A binder for this site, on a nonstructural protein from an unclassified Microviridae phage, has to cover oily side chains that lie among charged and polar ones. Burying the former is generally rewarding, while burying the latter costs energy unless the binder replaces the water they lose. The binder here is a nanobody, numbered sequentially along its chain rather than by an antibody scheme. All structures are modeled, so every effect on binding is a prediction, not a measurement.

Target sequence: MIIVSIKDLVADSFFEPKISANEAAAKRDFKLITTQPSDSLLYQRAEDFQMWKLGTWDNRTGTITMEPKLLEQGVKNDLRKQN

Starting nanobody: QVQLQESGGGLVQAGGSLRLSCAASGRTDSIYYMGWFRQAPGTEREFVAAIKWNGGPPYYADSVKGRFTISIDKAKNTVYLQMNSLKPEDTAVYYCAATTSINGLSPIDYWGQGTQVTVSS

Predicted starting complex, target first:
């Protein structure tokens, strides 16, 4: 399993980390939250956020290995489509 | 739980300035972001600006960057929107907004009643 976090480029800080099954799942979840219309900053300012892999978590041994990697850059939404 | 009251709207000529205030009351220690949205007649409500309640750099819509400034006075539980170089297209009802969701993952939890800003040519 992997450890992931959303980076806020404006605040220059990471959200509280979460566990994801793999990189594809983390990318899919990030795209859903940043492209589904809502009042949240993650949609309204999607270009200010990034999904990051921080490392791996081995649930057999409890071992965390640091392996920081950019997974996905948020992309600006067309806010006119909020119908 | 949280109540928001806007003030400072009005009529102003193009190129002018206004300062909006939003006073928060109730469980204000639960607030994570404060911000402003606006809505012109016949349009969807649009994001204007946001700032973390406990401080940090602000977020702006591209249409207002360089003209509007959001700020907080935590001692007064108040967020401000300084609007400079106003244009007729800034005419709208301005709503104060607050969310208690950590990391901004959920929609806005609380809205004010709105204050009208009218910018004439």

At the start, the nanobody's CDR2 loop lies against target Asp8, Val10 and Leu41, and CDR3 against target Phe15, Asp39 and Leu42. The framework also takes part, with Phe47 resting on target Leu41, Gln44 and Arg45, and Asp62 forming salt bridges to target Arg45 and Lys76. Every mutation below is in the nanobody, and each design is made from and compared with the running best, initially the starting sequence.

Lys52→Leu, in CDR2, scores about level with the start and is not kept. The lysine only grazes target Ala11 and Ser13, and the leucine grazes Ala11 alone. Elsewhere, the backbone of binder Gly104 gains a hydrogen bond to target Ser40. Neither side chain engages much, which may be why removing the charge matters so little.

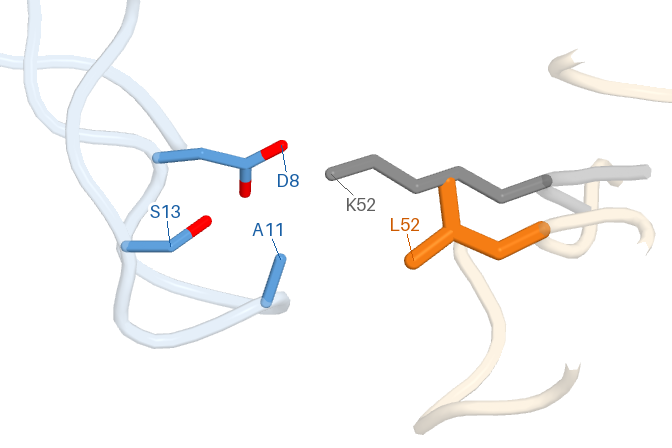
Lys52→Leu near target Asp8, Ala11 and Ser13, with the old side chain in gray, the new one in orange and target residues in blue. Throughout, dashed lines are the polar contacts of just the one model drawn; the text counts only contacts that most of the models share.

Ser106→Thr, in CDR3, leaves predicted binding essentially unchanged and is also set aside. Both residues just brush target Ser40, so the added methyl group seems to have nothing to cover. The bond from binder Gly104 to target Ser40 appears here too, again without a net benefit.

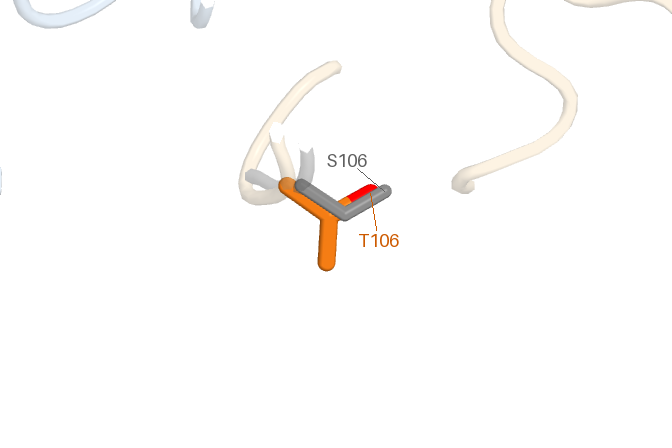
Ser106→Thr, with no target residue close enough to be drawn.

Ile108→Val, in CDR3, is favored by the calculation and becomes the running best. Valine is one carbon smaller and packs against target Asp39 just as isoleucine does. A shorter hydrocarbon may sit more comfortably beside a carboxylate, but the contacts themselves do not explain the gain.

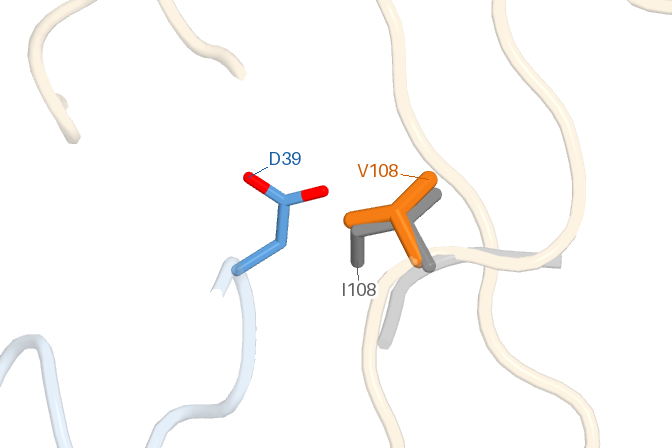
Ile108→Val beside target Asp39.

Tyr59→Phe in CDR2, together with Leu105→Phe in CDR3, scores far below the running best and is dropped. Tyr59 hydrogen-bonds to target Asp8 and packs on Asp8, Val10 and Leu41, while Leu105 nestles against target Phe15, Ile33 and Leu42. The variant has no reliable placement on the target. One mutation removes a hydroxyl and the other puts a rigid ring into a snug spot, and either could be responsible.

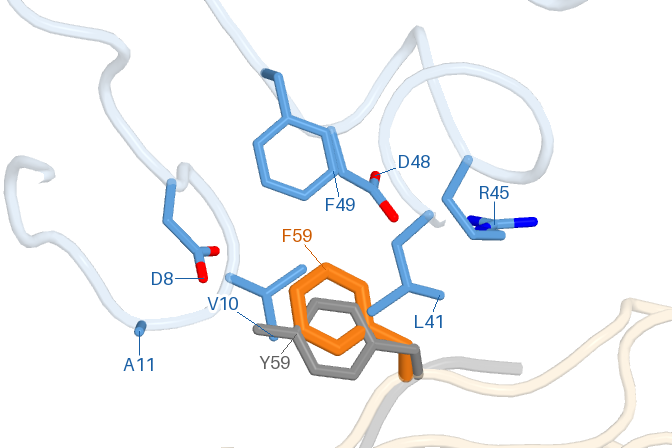
Tyr59→Phe among target Asp8, Val10, Ala11, Leu41, Arg45, Asp48 and Phe49.

With Tyr59→Lys and the CDR3 mutation Pro107→Gly, the nanobody is expected to be a much weaker binder, and the pair is discarded. Its position on the target is uncertain. Lysine could in principle pair with target Asp8, but it lacks the flat ring that covers target Val10 and Leu41. Pro107 only skims target Ser38, Asp39 and Ser40. This design alone cannot separate the two effects.

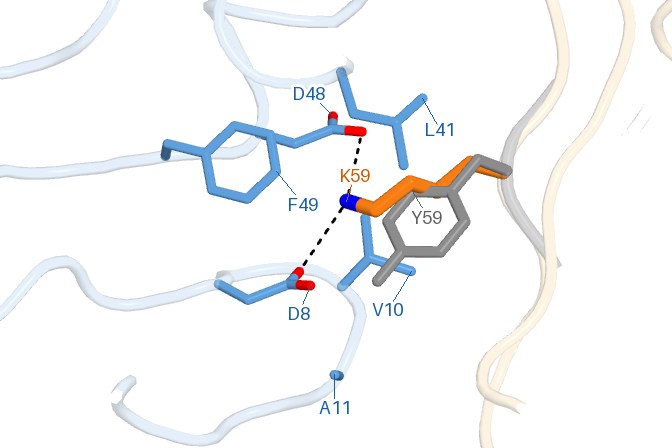
Tyr59→Lys with target Asp8, Val10, Ala11, Leu41, Asp48 and Phe49.

Asn103→Tyr and Pro107→Ile, both in CDR3, are strongly disfavored by the calculation and are not carried forward. Asn103 packs on target Phe15, and Pro107 lies lightly along target residues 38 to 40. Both replacements are bulkier and might crowd the loop, although the model settles on no convincing complex in which to check this.

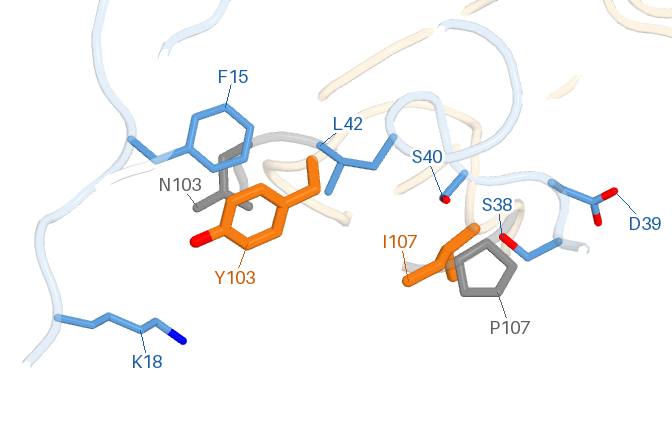
Asn103→Tyr and Pro107→Ile, with the variant laid onto the earlier design's pose, near target Phe15, Lys18, Ser38, Asp39, Ser40 and Leu42.

Pro57→Asp in CDR2, combined with Ser106→His, is predicted to weaken binding greatly, so the running best stands. Pro57 rests on target Val10, a nonpolar neighbor that offers a carboxylate nothing. Histidine, meanwhile, is much larger than the serine that brushes target Ser40. With no dependable bound arrangement for the variant, both explanations remain conjecture.

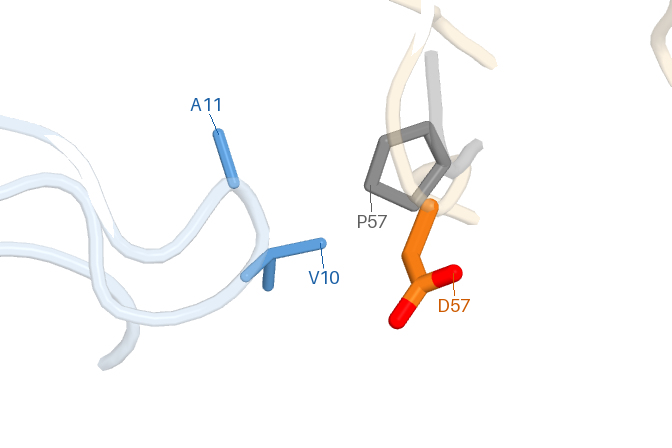
Pro57→Asp next to target Val10 and Ala11.

Thr99→Ile, in CDR3, scores below the running best and is left behind. Neither residue makes a lasting contact with the target, so the interface does not account for the loss. An indirect effect on the shape of the loop is possible.

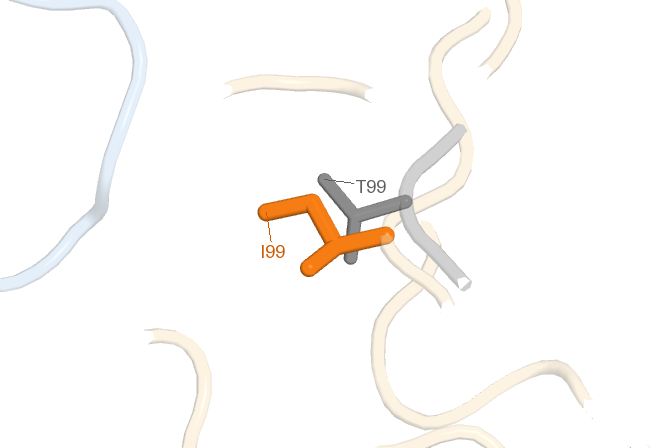
Thr99→Ile, with no target residue near enough to be shown.

Lys52→Asp with Pro107→Asn is expected to give a far weaker binder and is rejected. The original residues make only glancing contacts, Lys52 with target Ala11 and Pro107 with target residues 38 to 40, yet the variant cannot be placed with confidence. A new negative charge in the neighborhood of target Asp8 could be unwelcome, as could a changed CDR3 conformation.

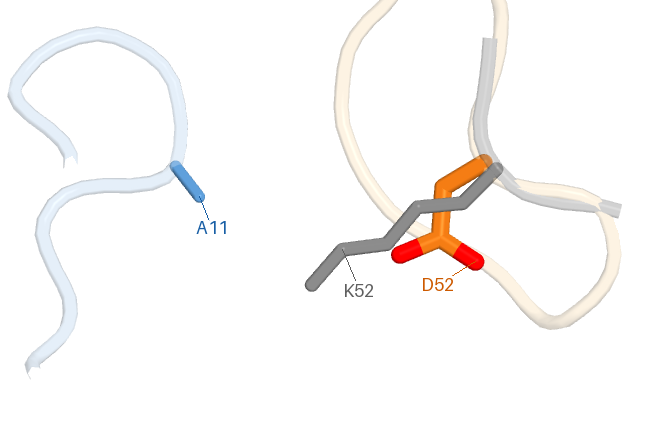
Lys52→Asp near target Ala11, with the variant laid onto the earlier design's pose.

Pro107→Gly on its own is predicted to strengthen binding and joins Val108 in the running best. Glycine barely reaches target Asp39 and Ser40, but the backbone of neighboring binder Val108 now hydrogen-bonds to target Asp39. Removing the proline ring plausibly lets the chain turn into position for that bond. The result also points to Tyr59→Lys as the harmful member of the earlier pair that included this glycine.

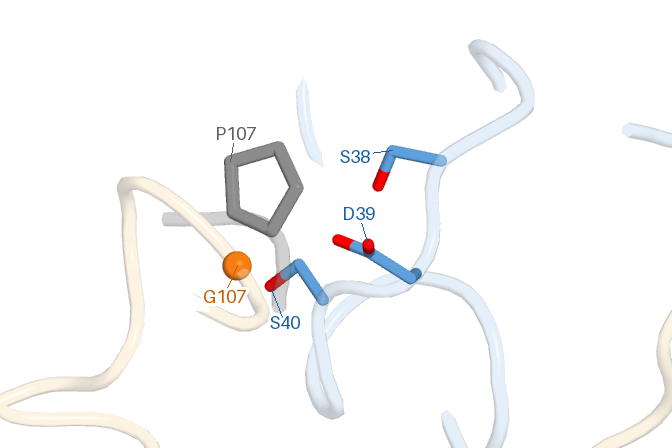
Pro107→Gly alongside target Ser38, Asp39 and Ser40.

Gly55→Asn and Pro57→Ala, both in CDR2, score above the running best, and both are kept. Gly55 has no stable contact, whereas asparagine just reaches target Ala11. Alanine preserves the packing that proline makes on target Val10 and Ala11, and binder Lys52 gains a hydrogen bond to target Ser13. The loop may be settling more closely onto the target, though the credit cannot be divided between the mutations.

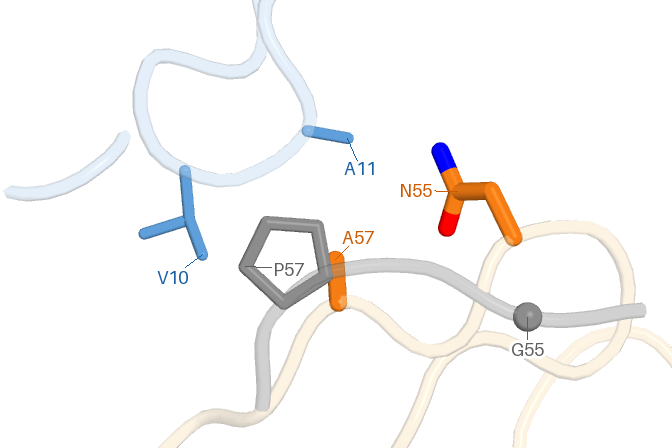
Gly55→Asn and Pro57→Ala by target Val10 and Ala11.

Lys52→Tyr plus Gly104→Ala, in CDR3, is favored by the calculation and gives the new running best. Tyrosine retains the hydrogen bond to target Ser13 and adds packing on Ala11 and Ser13. Position 104 gives up its backbone bond to target Ser40, but its new methyl group packs on target Phe15. Elsewhere, binder Ala50 gains contact with target Leu41, while binder Leu105 loses contact with target Ile33. Both mutations cover more surface, so either or both may contribute.

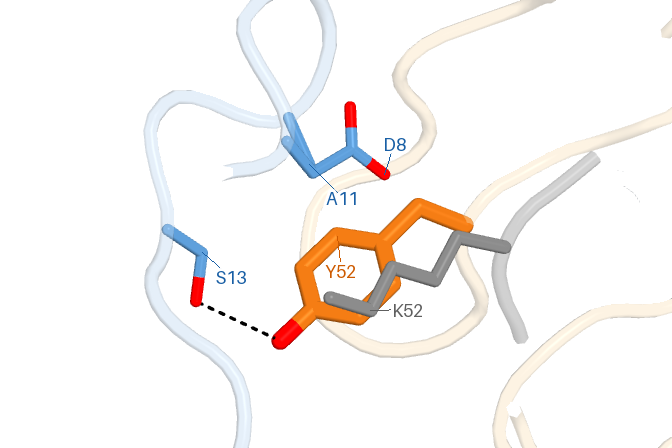
Lys52→Tyr with target Asp8, Ala11 and Ser13.

Tyr59→Ile is predicted to weaken binding sharply and is not adopted. Isoleucine touches target Val10 and Arg45 but loses the hydrogen bond to Asp8 and the packing on Asp8 and Leu41. Binder Tyr32 and Tyr33 pick up new contacts with target Asp8, apparently without compensating. Binder Tyr33 also leaves target Phe15, Tyr52 stops packing on target Ser13, and Asn55 loses a hydrogen bond that it makes to the backbone of target Ala11 in the running best. This single mutation suggests that Tyr59 helps align the wider interface.

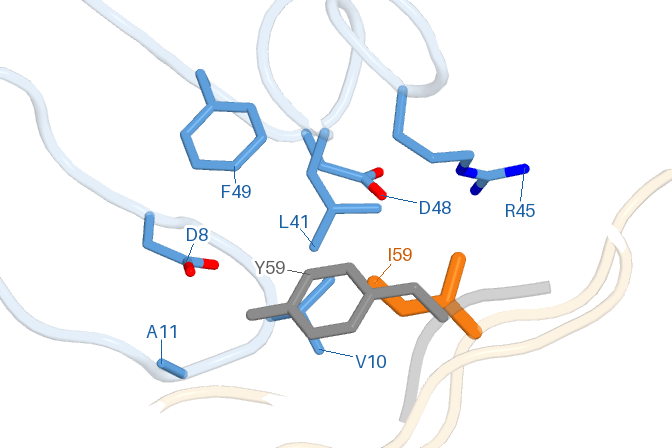
Tyr59→Ile amid target Asp8, Val10, Ala11, Leu41, Arg45, Asp48 and Phe49.

Asn55→Tyr with Leu105→Phe scores far below the running best and goes no further. Tyrosine trades the bond to the backbone of target Ala11 for faint contact with Ala11 and Ser13. Leu105 at this stage packs on target Ile6, Phe15 and Leu42 and makes a backbone hydrogen bond to Ser40, whereas phenylalanine packs only on target Ile33. Binder Tyr32 and Ala104 also lose target Phe15. The ring at 105 may be too large for the patch, but it is never tested alone.

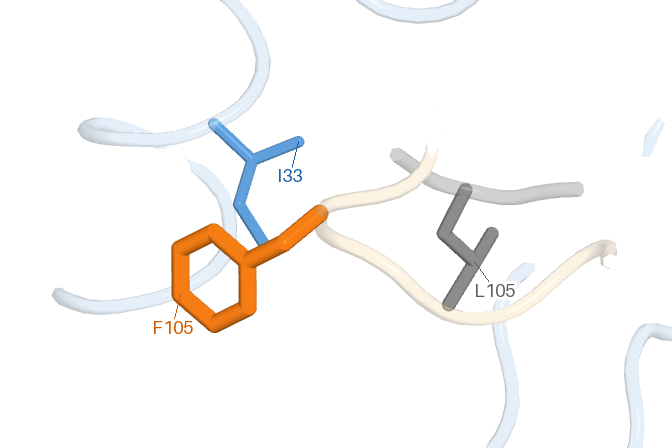
Leu105→Phe near target Ile33, with the old binder laid onto the new pose.

Tyr32→His in CDR1, paired with Leu105→Ile, is neither favored nor disfavored, and the running best is unchanged. Histidine only grazes target Phe15, on which tyrosine packs. Isoleucine keeps all of leucine's contacts, including the backbone bond to target Ser40, and adds target Ile33. Both mutations may be tolerated, or a loss at one position may offset a gain at the other.

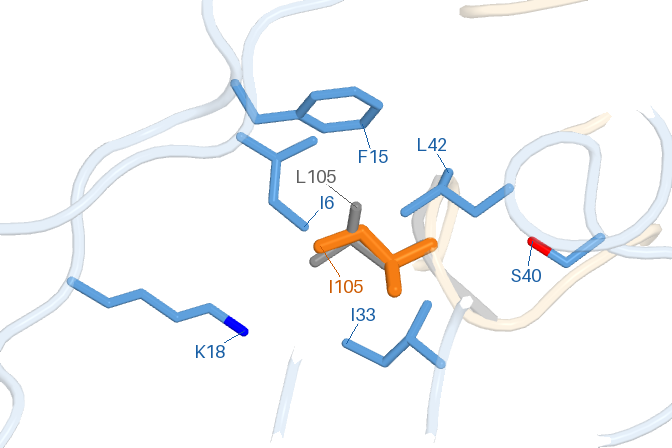
Leu105→Ile among target Ile6, Phe15, Lys18, Ile33, Ser40 and Leu42.

Tyr33→Gly, in CDR1, is expected to make a much weaker binder and is discarded. In the running best, Tyr33 hydrogen-bonds to target Asp8 and packs on Phe15 and Leu41. Glycine does none of this. Binder Tyr52 shifts its packing from target Ala11 and Ser13 to Leu41, and binder Asn103 meets target Phe15 as Tyr32 leaves it. Binder Asp62 also comes close to the like charge of target Glu47. The interface seems to rearrange around the gap without making up for it.

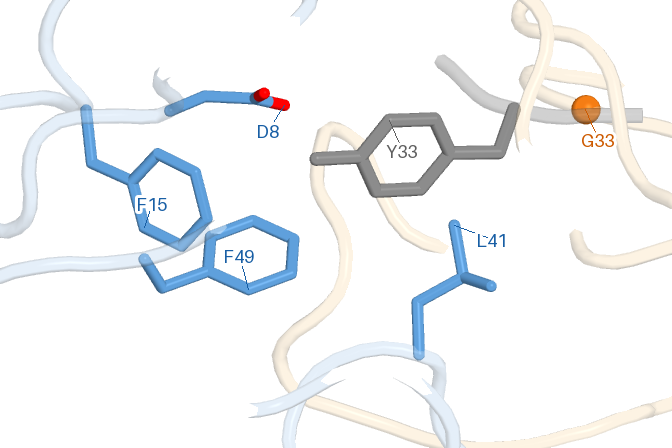
Tyr33→Gly with target Asp8, Phe15, Leu41 and Phe49.

Tyr33→Val with Leu105→Ile is heavily disfavored by the calculation and is not kept. Valine still packs on target Leu41 but loses Asp8 and Phe15, and Ile105 now holds only target Leu42. Binder Tyr52 moves from packing on target Ser13 to packing and hydrogen-bonding with Asp8, and Tyr59 gains target Arg45. Binder Tyr32 and Asn55 lose their hold on target Phe15 and Ala11, respectively. Since Ile105 fits well in the design with His32, the missing Tyr33 is the likelier cause.

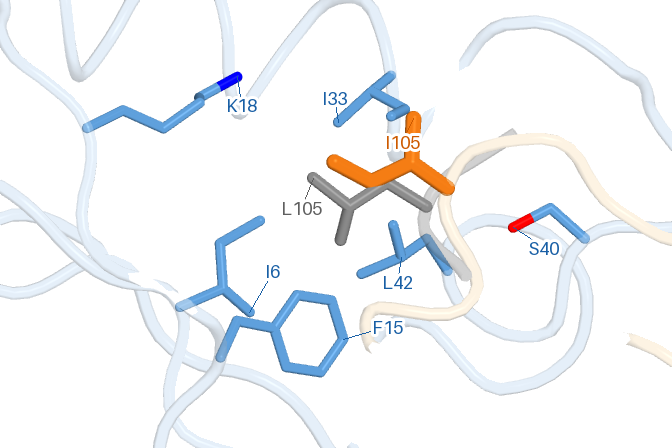
Leu105→Ile, from the design with Val33, near target Ile6, Phe15, Lys18, Ile33, Ser40 and Leu42.

The best design overall carries Lys52→Tyr, Gly55→Asn, Pro57→Ala, Gly104→Ala, Pro107→Gly and Ile108→Val. It scores far above the start, and its interface is modeled with confidence.

Final nanobody: QVQLQESGGGLVQAGGSLRLSCAASGRTDSIYYMGWFRQAPGTEREFVAAIYWNNGAPYYADSVKGRFTISIDKAKNTVYLQMNSLKPEDTAVYYCAATTSINALSGVDYWGQGTQVTVSS

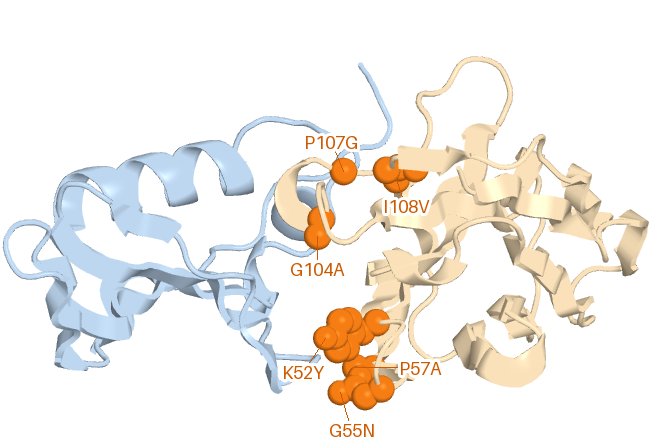
The final complex, with the target in pale blue, the binder in pale orange and side chains that differ from the start as orange spheres.

For this target, the predictions favor tyrosines at binder positions 33 and 59. Each covers target Leu41 with its ring and hydrogen-bonds to target Asp8, answering the nonpolar and polar demands of the site together. Around them, the favored CDR2 has Tyr52 on target Ala11 and Ser13, Asn55 bonded to the target backbone, and a small nonpolar residue at 57 against target Val10.

In CDR3, the calculations favor leucine, or apparently isoleucine, at 105 against target Ile6, Phe15 and Leu42, with Ala104 alongside. They also favor Gly107 followed by Val108, whose backbone bonds to target Asp39. The framework contacts are never varied, so their worth is untested. These include Phe37 and Trp111 on target Asp39, Phe47 on target Leu41, and the salt bridges of Asp62.

The clearest thing to avoid is replacing Tyr33 or Tyr59, and isoleucine at 99 is also disfavored. Phenylalanine at 105, aspartate at 52 or 57, tyrosine at 55 or 103, histidine at 106, and isoleucine or asparagine at 107 all deserve caution, although each appears only in paired mutations that are predicted to bind far more weakly.